Side-chain swaps in an antibody Fv designed against THA_332

The target was the putative regulatory protein THA_332 from Thermosipho africanus.

Target sequence: MFGLINIGFGNVIAGDRIVAIVNPESAPLKRLKEDAKEEGKLIDATYGRKTRAILISDSNHIILSAIQPETIAQRFMQSFFEIEEQLDKIRRKG

Starting Fv, with the heavy chain (HC) and light chain (LC) each numbered sequentially: VH: QVQLVQSGAEVKKPGASVKVSCKASGYTFTSYGMHWVRQAPGQGLEWMGYIYPSTGETKYNEKFKGKATMTSDTSASTAYMELSSLRSDDTAVYYCARGQSEDDDEDYWGQGTTVTVSS VL: DIVMTQSPSTLSASVGDRVTITCKASQSVLNNLAWYQQKPGKAPKLLISDATKLQSGVPSRFSGSGSGTEFTLTISSLQPDDFATYFCQQDYDDVMTFGQGTKLEIK

Structure prediction before any mutation:
Amino acid sequence: MFGLINIGFGNVIAGDRIVAIVNPESAPLKRLKEDAKEEGKLIDATYGRKTRAILISDSNHIILSAIQPETIAQRFMQSFFEIEEQLDKIRRKG
Amino acid sequence: QVQLVQSGAEVKKPGASVKVSCKASGYTFTSYGMHWVRQAPGQGLEWMGYIYPSTGETKYNEKFKGKATMTSDTSASTAYMELSSLRSDDTAVYYCARGQSEDDDEDYWGQGTTVTVSS
Amino acid sequence: DIVMTQSPSTLSASVGDRVTITCKASQSVLNNLAWYQQKPGKAPKLLISDATKLQSGVPSRFSGSGSGTEFTLTISSLQPDDFATYFCQQDYDDVMTFGQGTKLEIK
Repeated sequence: MFGLINIGFGNVIAGDRIVAIVNPESAPLKRLKEDAKEEGKLIDATYGRKTRAILISDSNHIILSAIQPETIAQRFMQSFFEIEEQLDKIRRKG
Repeated sequence: QVQLVQSGAEVKKPGASVKVSCKASGYTFTSYGMHWVRQAPGQGLEWMGYIYPSTGETKYNEKFKGKATMTSDTSASTAYMELSSLRSDDTAVYYCARGQSEDDDEDYWGQGTTVTVSS
Repeated sequence: DIVMTQSPSTLSASVGDRVTITCKASQSVLNNLAWYQQKPGKAPKLLISDATKLQSGVPSRFSGSGSGTEFTLTISSLQPDDFATYFCQQDYDDVMTFGQGTKLEIK
């Protein structure tokens, strides 16, 4: 489905393990971030820059990126098309 | 109170190198990245690159790769930028800056360090 | 690199005027656009972040608008303290670029 997705500064995530990409200014998302920090499930990939996106994994890890949510979503779509193209080659058009 | 205090003005000859320091205080040095910005006389601002002191990782503007080397000393809360093989067009004011973060919406800039390269 | 182009390069205006400075990006930067003010001999000062967010301590006569590739900084009623050079800056990804600057001269 998805491959590895670049989320800035050479950091990559497993695209198939991501449930949501959300804006950091949401009130419920602020609480989710704080809970993850208390549980040791916060992964900060911003390298000290302003958080632009919050990625939520299927293991309930909260991953912070300095890359805009729309940009990350575009990278997900690019990864999807690249993988679909490879699968079409393997299946051979029937 | 966040402060960034840079080293003093430098006058260098072509071919030399210079190392500009930026001492941070009033915040946790390793929690924020440090940017370096150049301004040649009468010119605009140019972003040179960035260092994250927690990991030592850097990102350079391609224009300055091989010219600038950014490092930090976390025990001294100090960032450094070294310029090598100086040329007259490296004459500029060099700023360090700490950008905004989710926990602090302010940015902070050093006072600038003038580097003059002349024959 | 994303090229940021400001216009005009120099703007002359009188106290009380409404002035507008435009910044164009060579590709979409979404809302990742900041405006800085720089006075002679001083470091730049952040005025607007995320295209429209006014920074603490910045007078309300300053405002930012736009998204994508076109952005504006507006000063609704120019004051003598506003004589400065203004820069836009994008930080869409991990490489940042500044516009070339707009020098605002009070006439």

All structures and binding outcomes described here were computed predictions, and none was measured experimentally.

The first mutant, LC D94E, was predicted to be no more or less sticky toward the target than the starting design, which remained the template. LC Asp94 had rested against target Phe9. The longer glutamate also reached target Gly8 and hydrogen-bonded to the backbone of Phe9 and Gly10. Losses elsewhere, including the salt bridge from LC Asp50 to target Arg52, may have offset these additions.

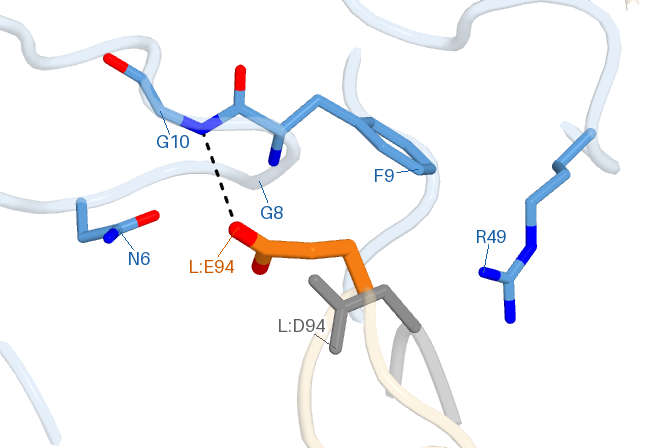
LC D94E, with the old side chain in gray, the new one in orange, and target Asn6, Gly8, Phe9, Gly10 and Arg49 in blue. Here and below, any dashes link polar atoms that lie close in one sampled model; only those that persist from model to model count as bonds in the text.

For the framework swap LC S49H, the predicted outcome relative to the template was a wash. Neither serine nor histidine made a lasting contact with the target, which suggested that this position contributed little.

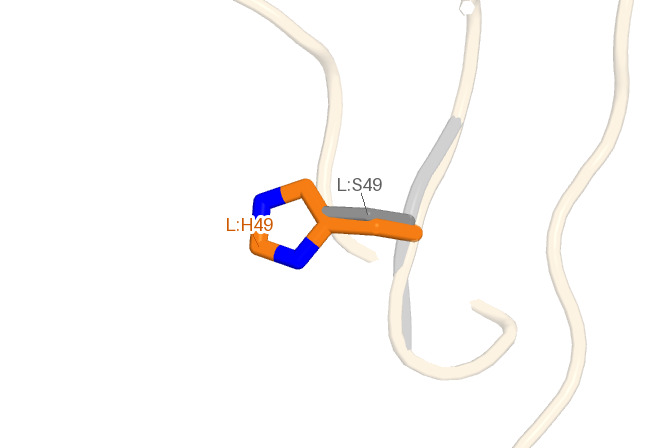
LC S49H, with no target residue near enough to be drawn.

HC S31R/Y52V with LC M96W rendered the binder less potent at binding in the model. HC Tyr52 had lain against target Tyr47 and Gly48, while HC Ser31 and LC Met96 had only grazed target Gly48 and Arg49, respectively. The mutant could not be placed reliably on the target, and the loss could not be assigned to any one swap.

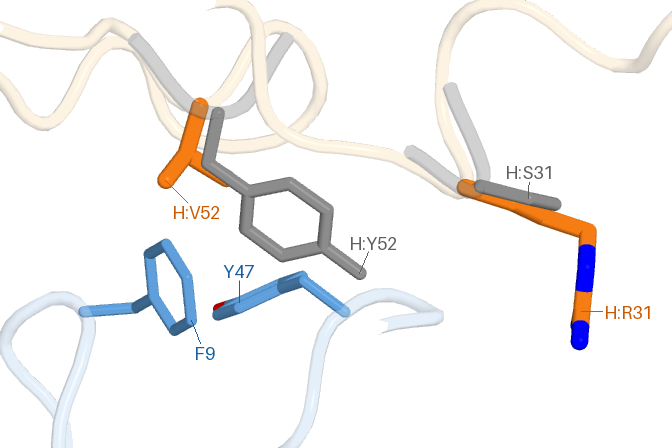
HC S31R/Y52V with target Phe9 and Tyr47.

With HC S31Y/E102R and LC N31S, the binder was expected to bind much as before. In CDR-H3, HC Arg102 traded the glutamate's salt bridge to target Lys33 for one to Asp44, and made backbone hydrogen bonds to target Gly48 and Arg49. LC Ser31 lost the asparagine's hydrogen bond to target Gln68, and HC Tyr31 stayed peripheral. Gains and losses may have cancelled.

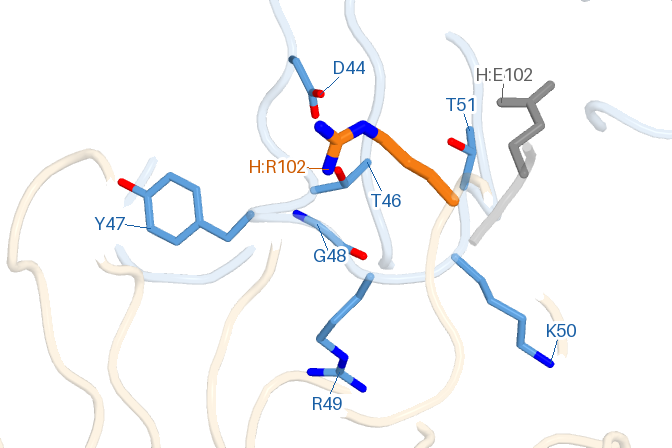
HC E102R with target Asp44 and Thr46 through Thr51.

LC N32D, in CDR-L1, made the modelled binder stickier toward the target and became the template. The asparagine had hydrogen-bonded to target Arg52 and Gln68. Aspartate, of nearly the same shape, kept the bond to target Gln68 and formed a salt bridge with Arg52. The benefit probably came from adding a complementary charge where the side chain already fitted.

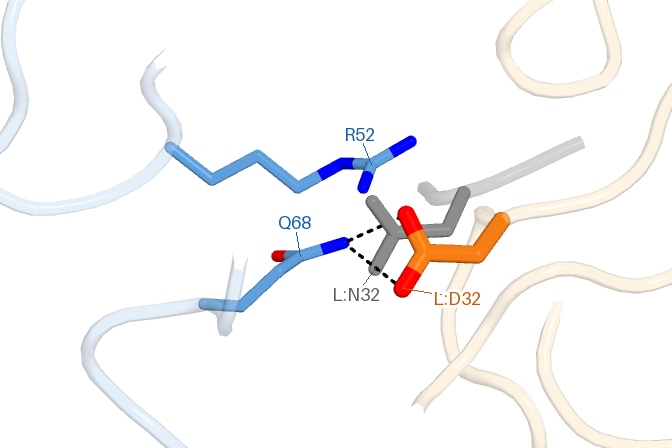
LC N32D with target Arg52 and Gln68.

On this new template, the computed result for LC D94E was again a wash. Both acids lay against target Phe9 and hydrogen-bonded to its backbone, so the extra methylene apparently offered little. A backbone hydrogen bond to target Arg49 appeared, but neighboring LC Asp93 lost its salt bridge to target Arg75.

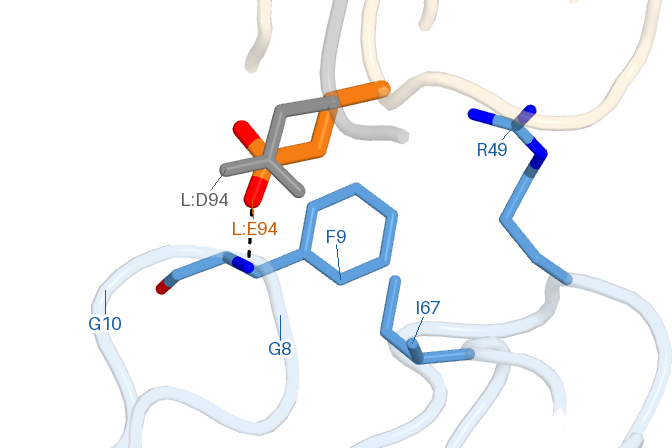
LC D94E with target Gly8, Phe9, Gly10, Arg49 and Ile67.

LC M96L probably left the binder less potent at binding, although this prediction was uncertain. Methionine and leucine alike only brushed target Arg49, so their own contacts did not explain a difference. Elsewhere, the salt bridge from LC Asp93 to target Arg75 disappeared, and one formed between HC Asp105 and target Lys50.

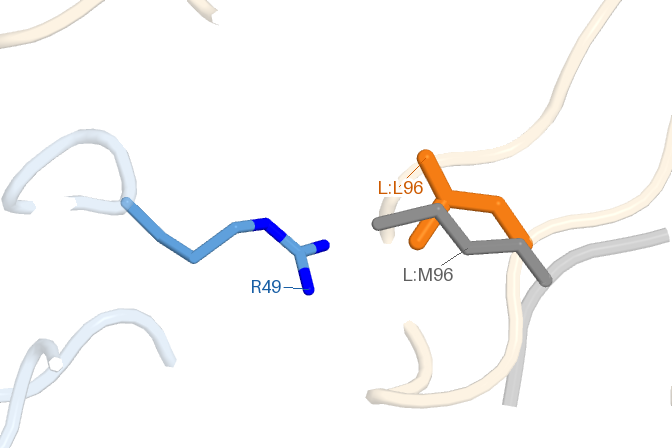
LC M96L with target Arg49.

With LC D94K, the binder was predicted to bind far less avidly, and no dependable binding pose emerged. Aspartate and glutamate at this CDR-L3 position had both hydrogen-bonded to the backbone of target Phe9. Lysine presumably could not replace them as an acceptor, and its positive charge may have been unwelcome near target Arg49.

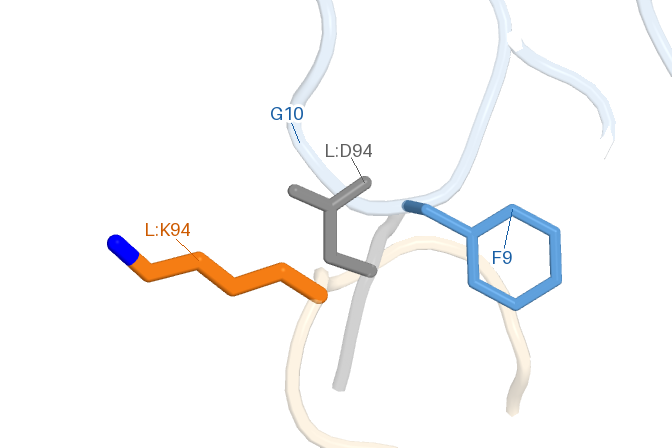
LC D94K with target Phe9 and Gly10.

HC Y52L, in CDR-H2, made the binder far less sticky in the prediction. The tyrosine had covered target Tyr47 and Gly48, whereas the mutant had no well-defined placement. A flat ring may have suited this stretch of loop better than a branched side chain, at least in the template's orientation.

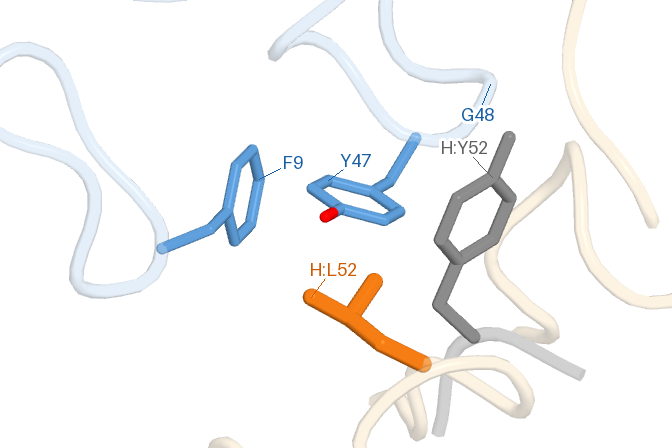
HC Y52L with target Phe9, Tyr47 and Gly48.

The computed outcome for HC Y50W/Y52V with LC Y92T was a loss. HC Tyr50 had contacted target Phe9, Tyr47 and Arg49 and hydrogen-bonded to the Tyr47 backbone, but tryptophan retained only Phe9. The binder shifted, with HC Val52 settling against target Phe9 and Tyr47, and LC Thr92 lacked the tyrosine's hydrogen bond to target Thr71. The effects of the three swaps could not be separated.

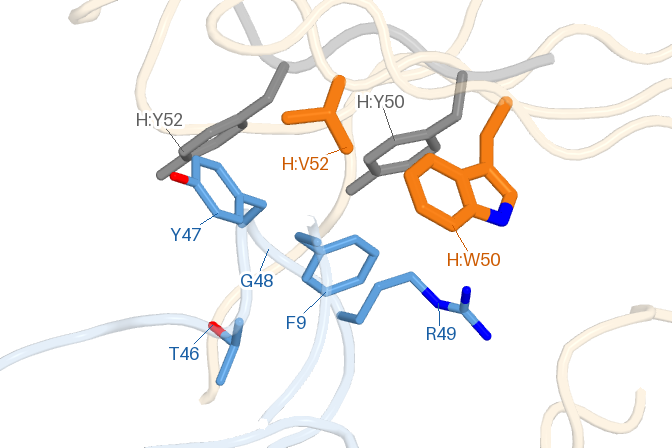
HC Y50W/Y52V with target Phe9 and Thr46 through Arg49.

HC G99D/D107E with LC M96L left predicted binding neither more nor less potent. HC Asp99 formed a salt bridge with target Arg49 where glycine had made no stable contact. HC Glu107 did not engage the target, and LC Leu96 remained marginal. The new bridge may have been offset by the leucine swap, or by loss of the bridge from LC Asp50 to target Lys50.

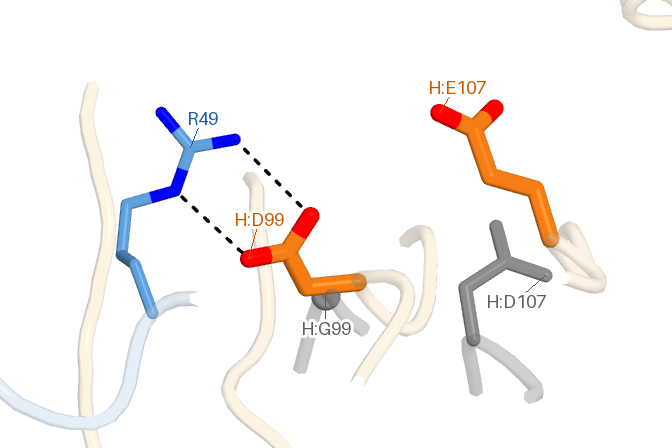
HC G99D/D107E with target Arg49.

With HC S31Y/Y50I/Y52V, the binder was expected to bind about as avidly as the template. HC Tyr31 and HC Ile50 made only glancing contacts, and HC Val52 met target Phe9 and Tyr47 in a shifted pose. New hydrogen bonds, from HC Gly33 and HC Thr55 to the target backbone at Tyr47 and Phe9, may have compensated for the two missing CDR-H2 rings.

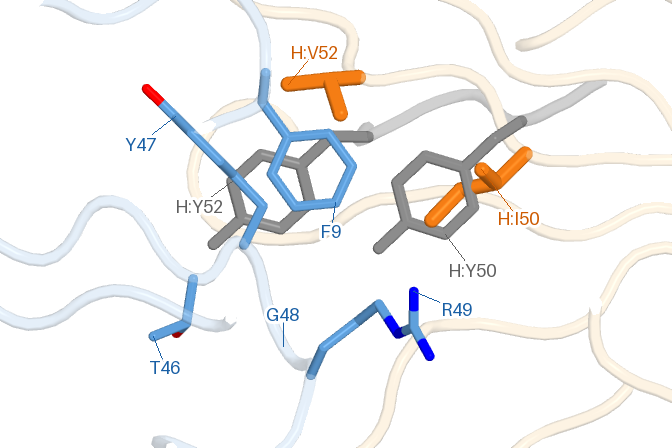
HC Y50I/Y52V with target Phe9 and Thr46 through Arg49.

HC S101Q with LC L30H/N31H rendered the modelled binder less sticky. LC Leu30 had leaned on target Gln68 and Glu70, and LC Asn31 had hydrogen-bonded to Gln68, but neither histidine held a contact. The pose moved, and a new hydrogen bond from HC Gln101 to target Lys33 apparently did not make up for what was lost.

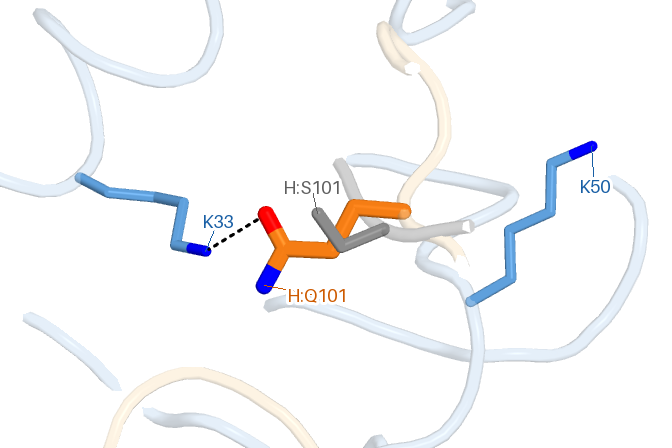
HC S101Q with target Lys33 and Lys50.

For HC S31T/G99D/E102R, the predicted outcome was a large gain, and this mutant became the template. HC Asp99 lay against target Arg49 and formed a salt bridge with it. HC Arg102 gave up the glutamate's links to target Lys33 and Thr51, instead running along Arg49 and Lys50 and hydrogen-bonding to the Gly48 backbone. HC Ser101 added a bond to the target Lys50 backbone, while HC Thr31 hardly participated. Each CDR-H3 swap had appeared earlier in a neutral mutant, so the two may have cooperated in gripping this loop, although their companion swaps had also differed.

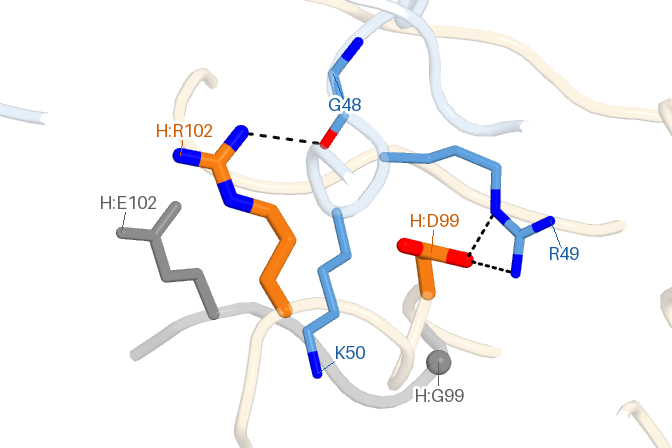
HC G99D/E102R with target Gly48, Arg49 and Lys50.

HC S54K with LC Y92G made the binder more potent at binding in the model, and both swaps were carried into the template. Neither residue at HC position 54 engaged the target. LC Gly92 lost the tyrosine's packing and hydrogen bond with target Thr71, and merely skimmed Arg52, Ile67 and Thr71. The contacts did not explain the improvement, and neither swap was tested alone.

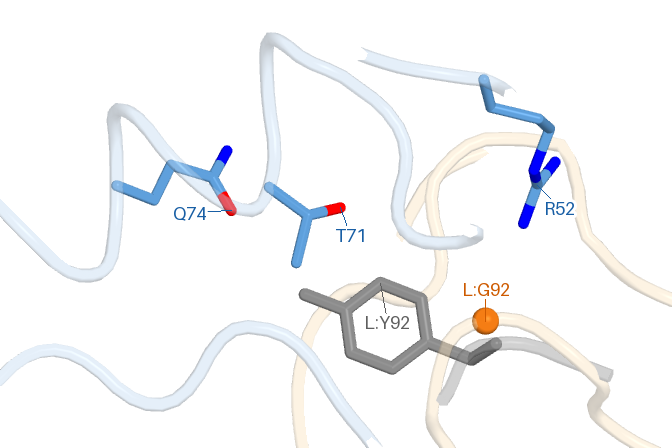
LC Y92G with target Arg52, Thr71 and Gln74.

With HC H35Q/R102Y, the binder was computed to bind far less avidly. HC Gln35, like the histidine, scarcely reached target Arg49. HC Tyr102 kept contact with target Lys50 but left Gly48 and Arg49 for Pro24, Glu25, Ser26 and Leu29. HC Ser101 lost its hydrogen bond to the target backbone, and LC Asp32 its salt bridge to target Arg52. The new contacts seemed a poor exchange, although a cost from HC H35Q could not be excluded.

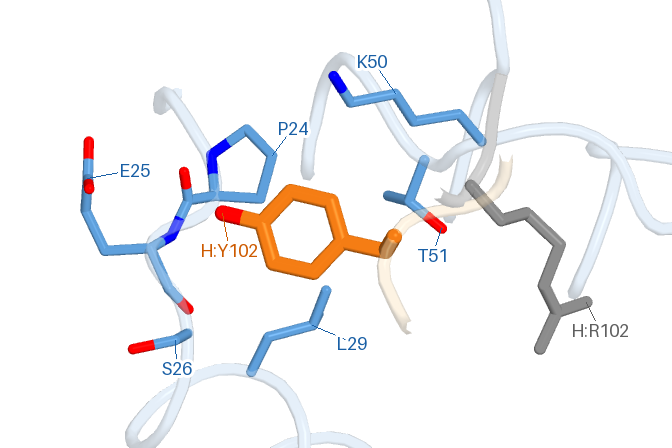
HC R102Y with target Pro24, Glu25, Ser26, Leu29, Lys50 and Thr51.

HC E57V, in CDR-H2, was predicted to make the binder less sticky. Valine sat against target Tyr47, as glutamate had, so the cost may have been indirect. HC Tyr50 lost its packing against target Tyr47, and HC Arg102 its hydrogen bond to the target Gly48 backbone.

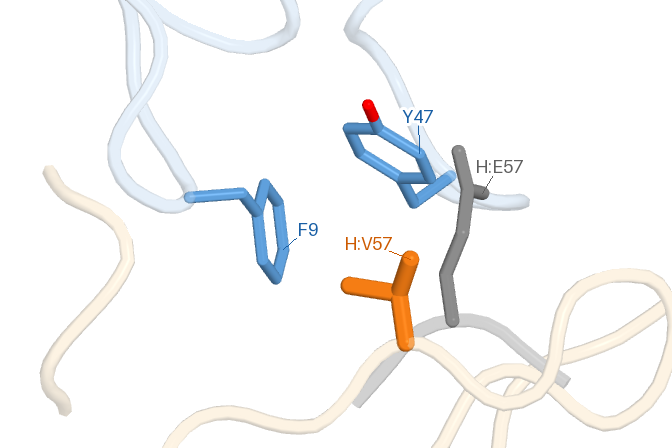
HC E57V with target Phe9 and Tyr47.

The best design overall carried HC S31T/S54K/G99D/E102R and LC N32D/Y92G. It was predicted to bind far better than the starting Fv, with a confidently modelled interface.

Final sequence: VH: QVQLVQSGAEVKKPGASVKVSCKASGYTFTTYGMHWVRQAPGQGLEWMGYIYPKTGETKYNEKFKGKATMTSDTSASTAYMELSSLRSDDTAVYYCARDQSRDDDEDYWGQGTTVTVSS VL: DIVMTQSPSTLSASVGDRVTITCKASQSVLNDLAWYQQKPGKAPKLLISDATKLQSGVPSRFSGSGSGTEFTLTISSLQPDDFATYFCQQDGDDVMTFGQGTKLEIK

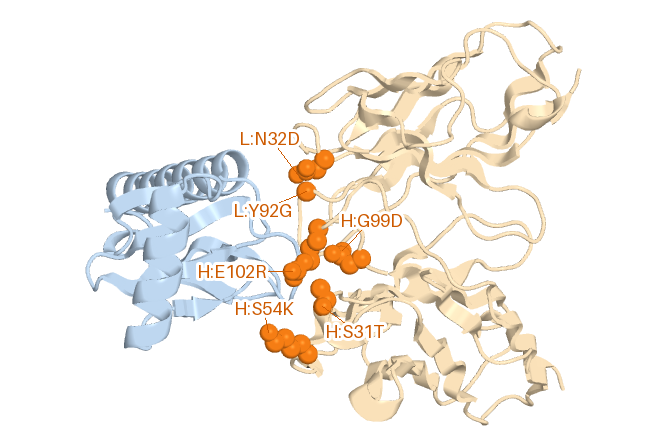
The final complex, with the target in pale blue, the binder in pale orange and side chains that differ from the start as orange spheres.

Overall, the predictions favored acidic side chains facing the target's arginines: HC Asp99 and LC Asp91 at Arg49, LC Asp32 at Arg52, and LC Asp93 at Arg75. They also favored a close hold on the target loop from Tyr47 to Lys50. HC Tyr50, HC Tyr52 and HC Glu57 gathered around target Tyr47, while HC Ser101 and the long side chain of HC Arg102 engaged the rest of the loop, the arginine having accompanied a gain only alongside HC Asp99. Target Phe9 was suited by either acid at LC position 94, and target Gln68 by hydrophobic LC Leu30 together with hydrogen-bonding LC Asn31 and LC Asp32. No ring was needed at LC position 92, at least alongside HC S54K.

The predictions disfavored LC D94K and HC Y52L strongly, HC E57V plainly and LC M96L tentatively. They also went against combinations that put tyrosine at HC position 102 or histidines at LC positions 30 and 31. Removing the CDR-H2 tyrosines was tolerated in only one shifted pose and brought no predicted benefit.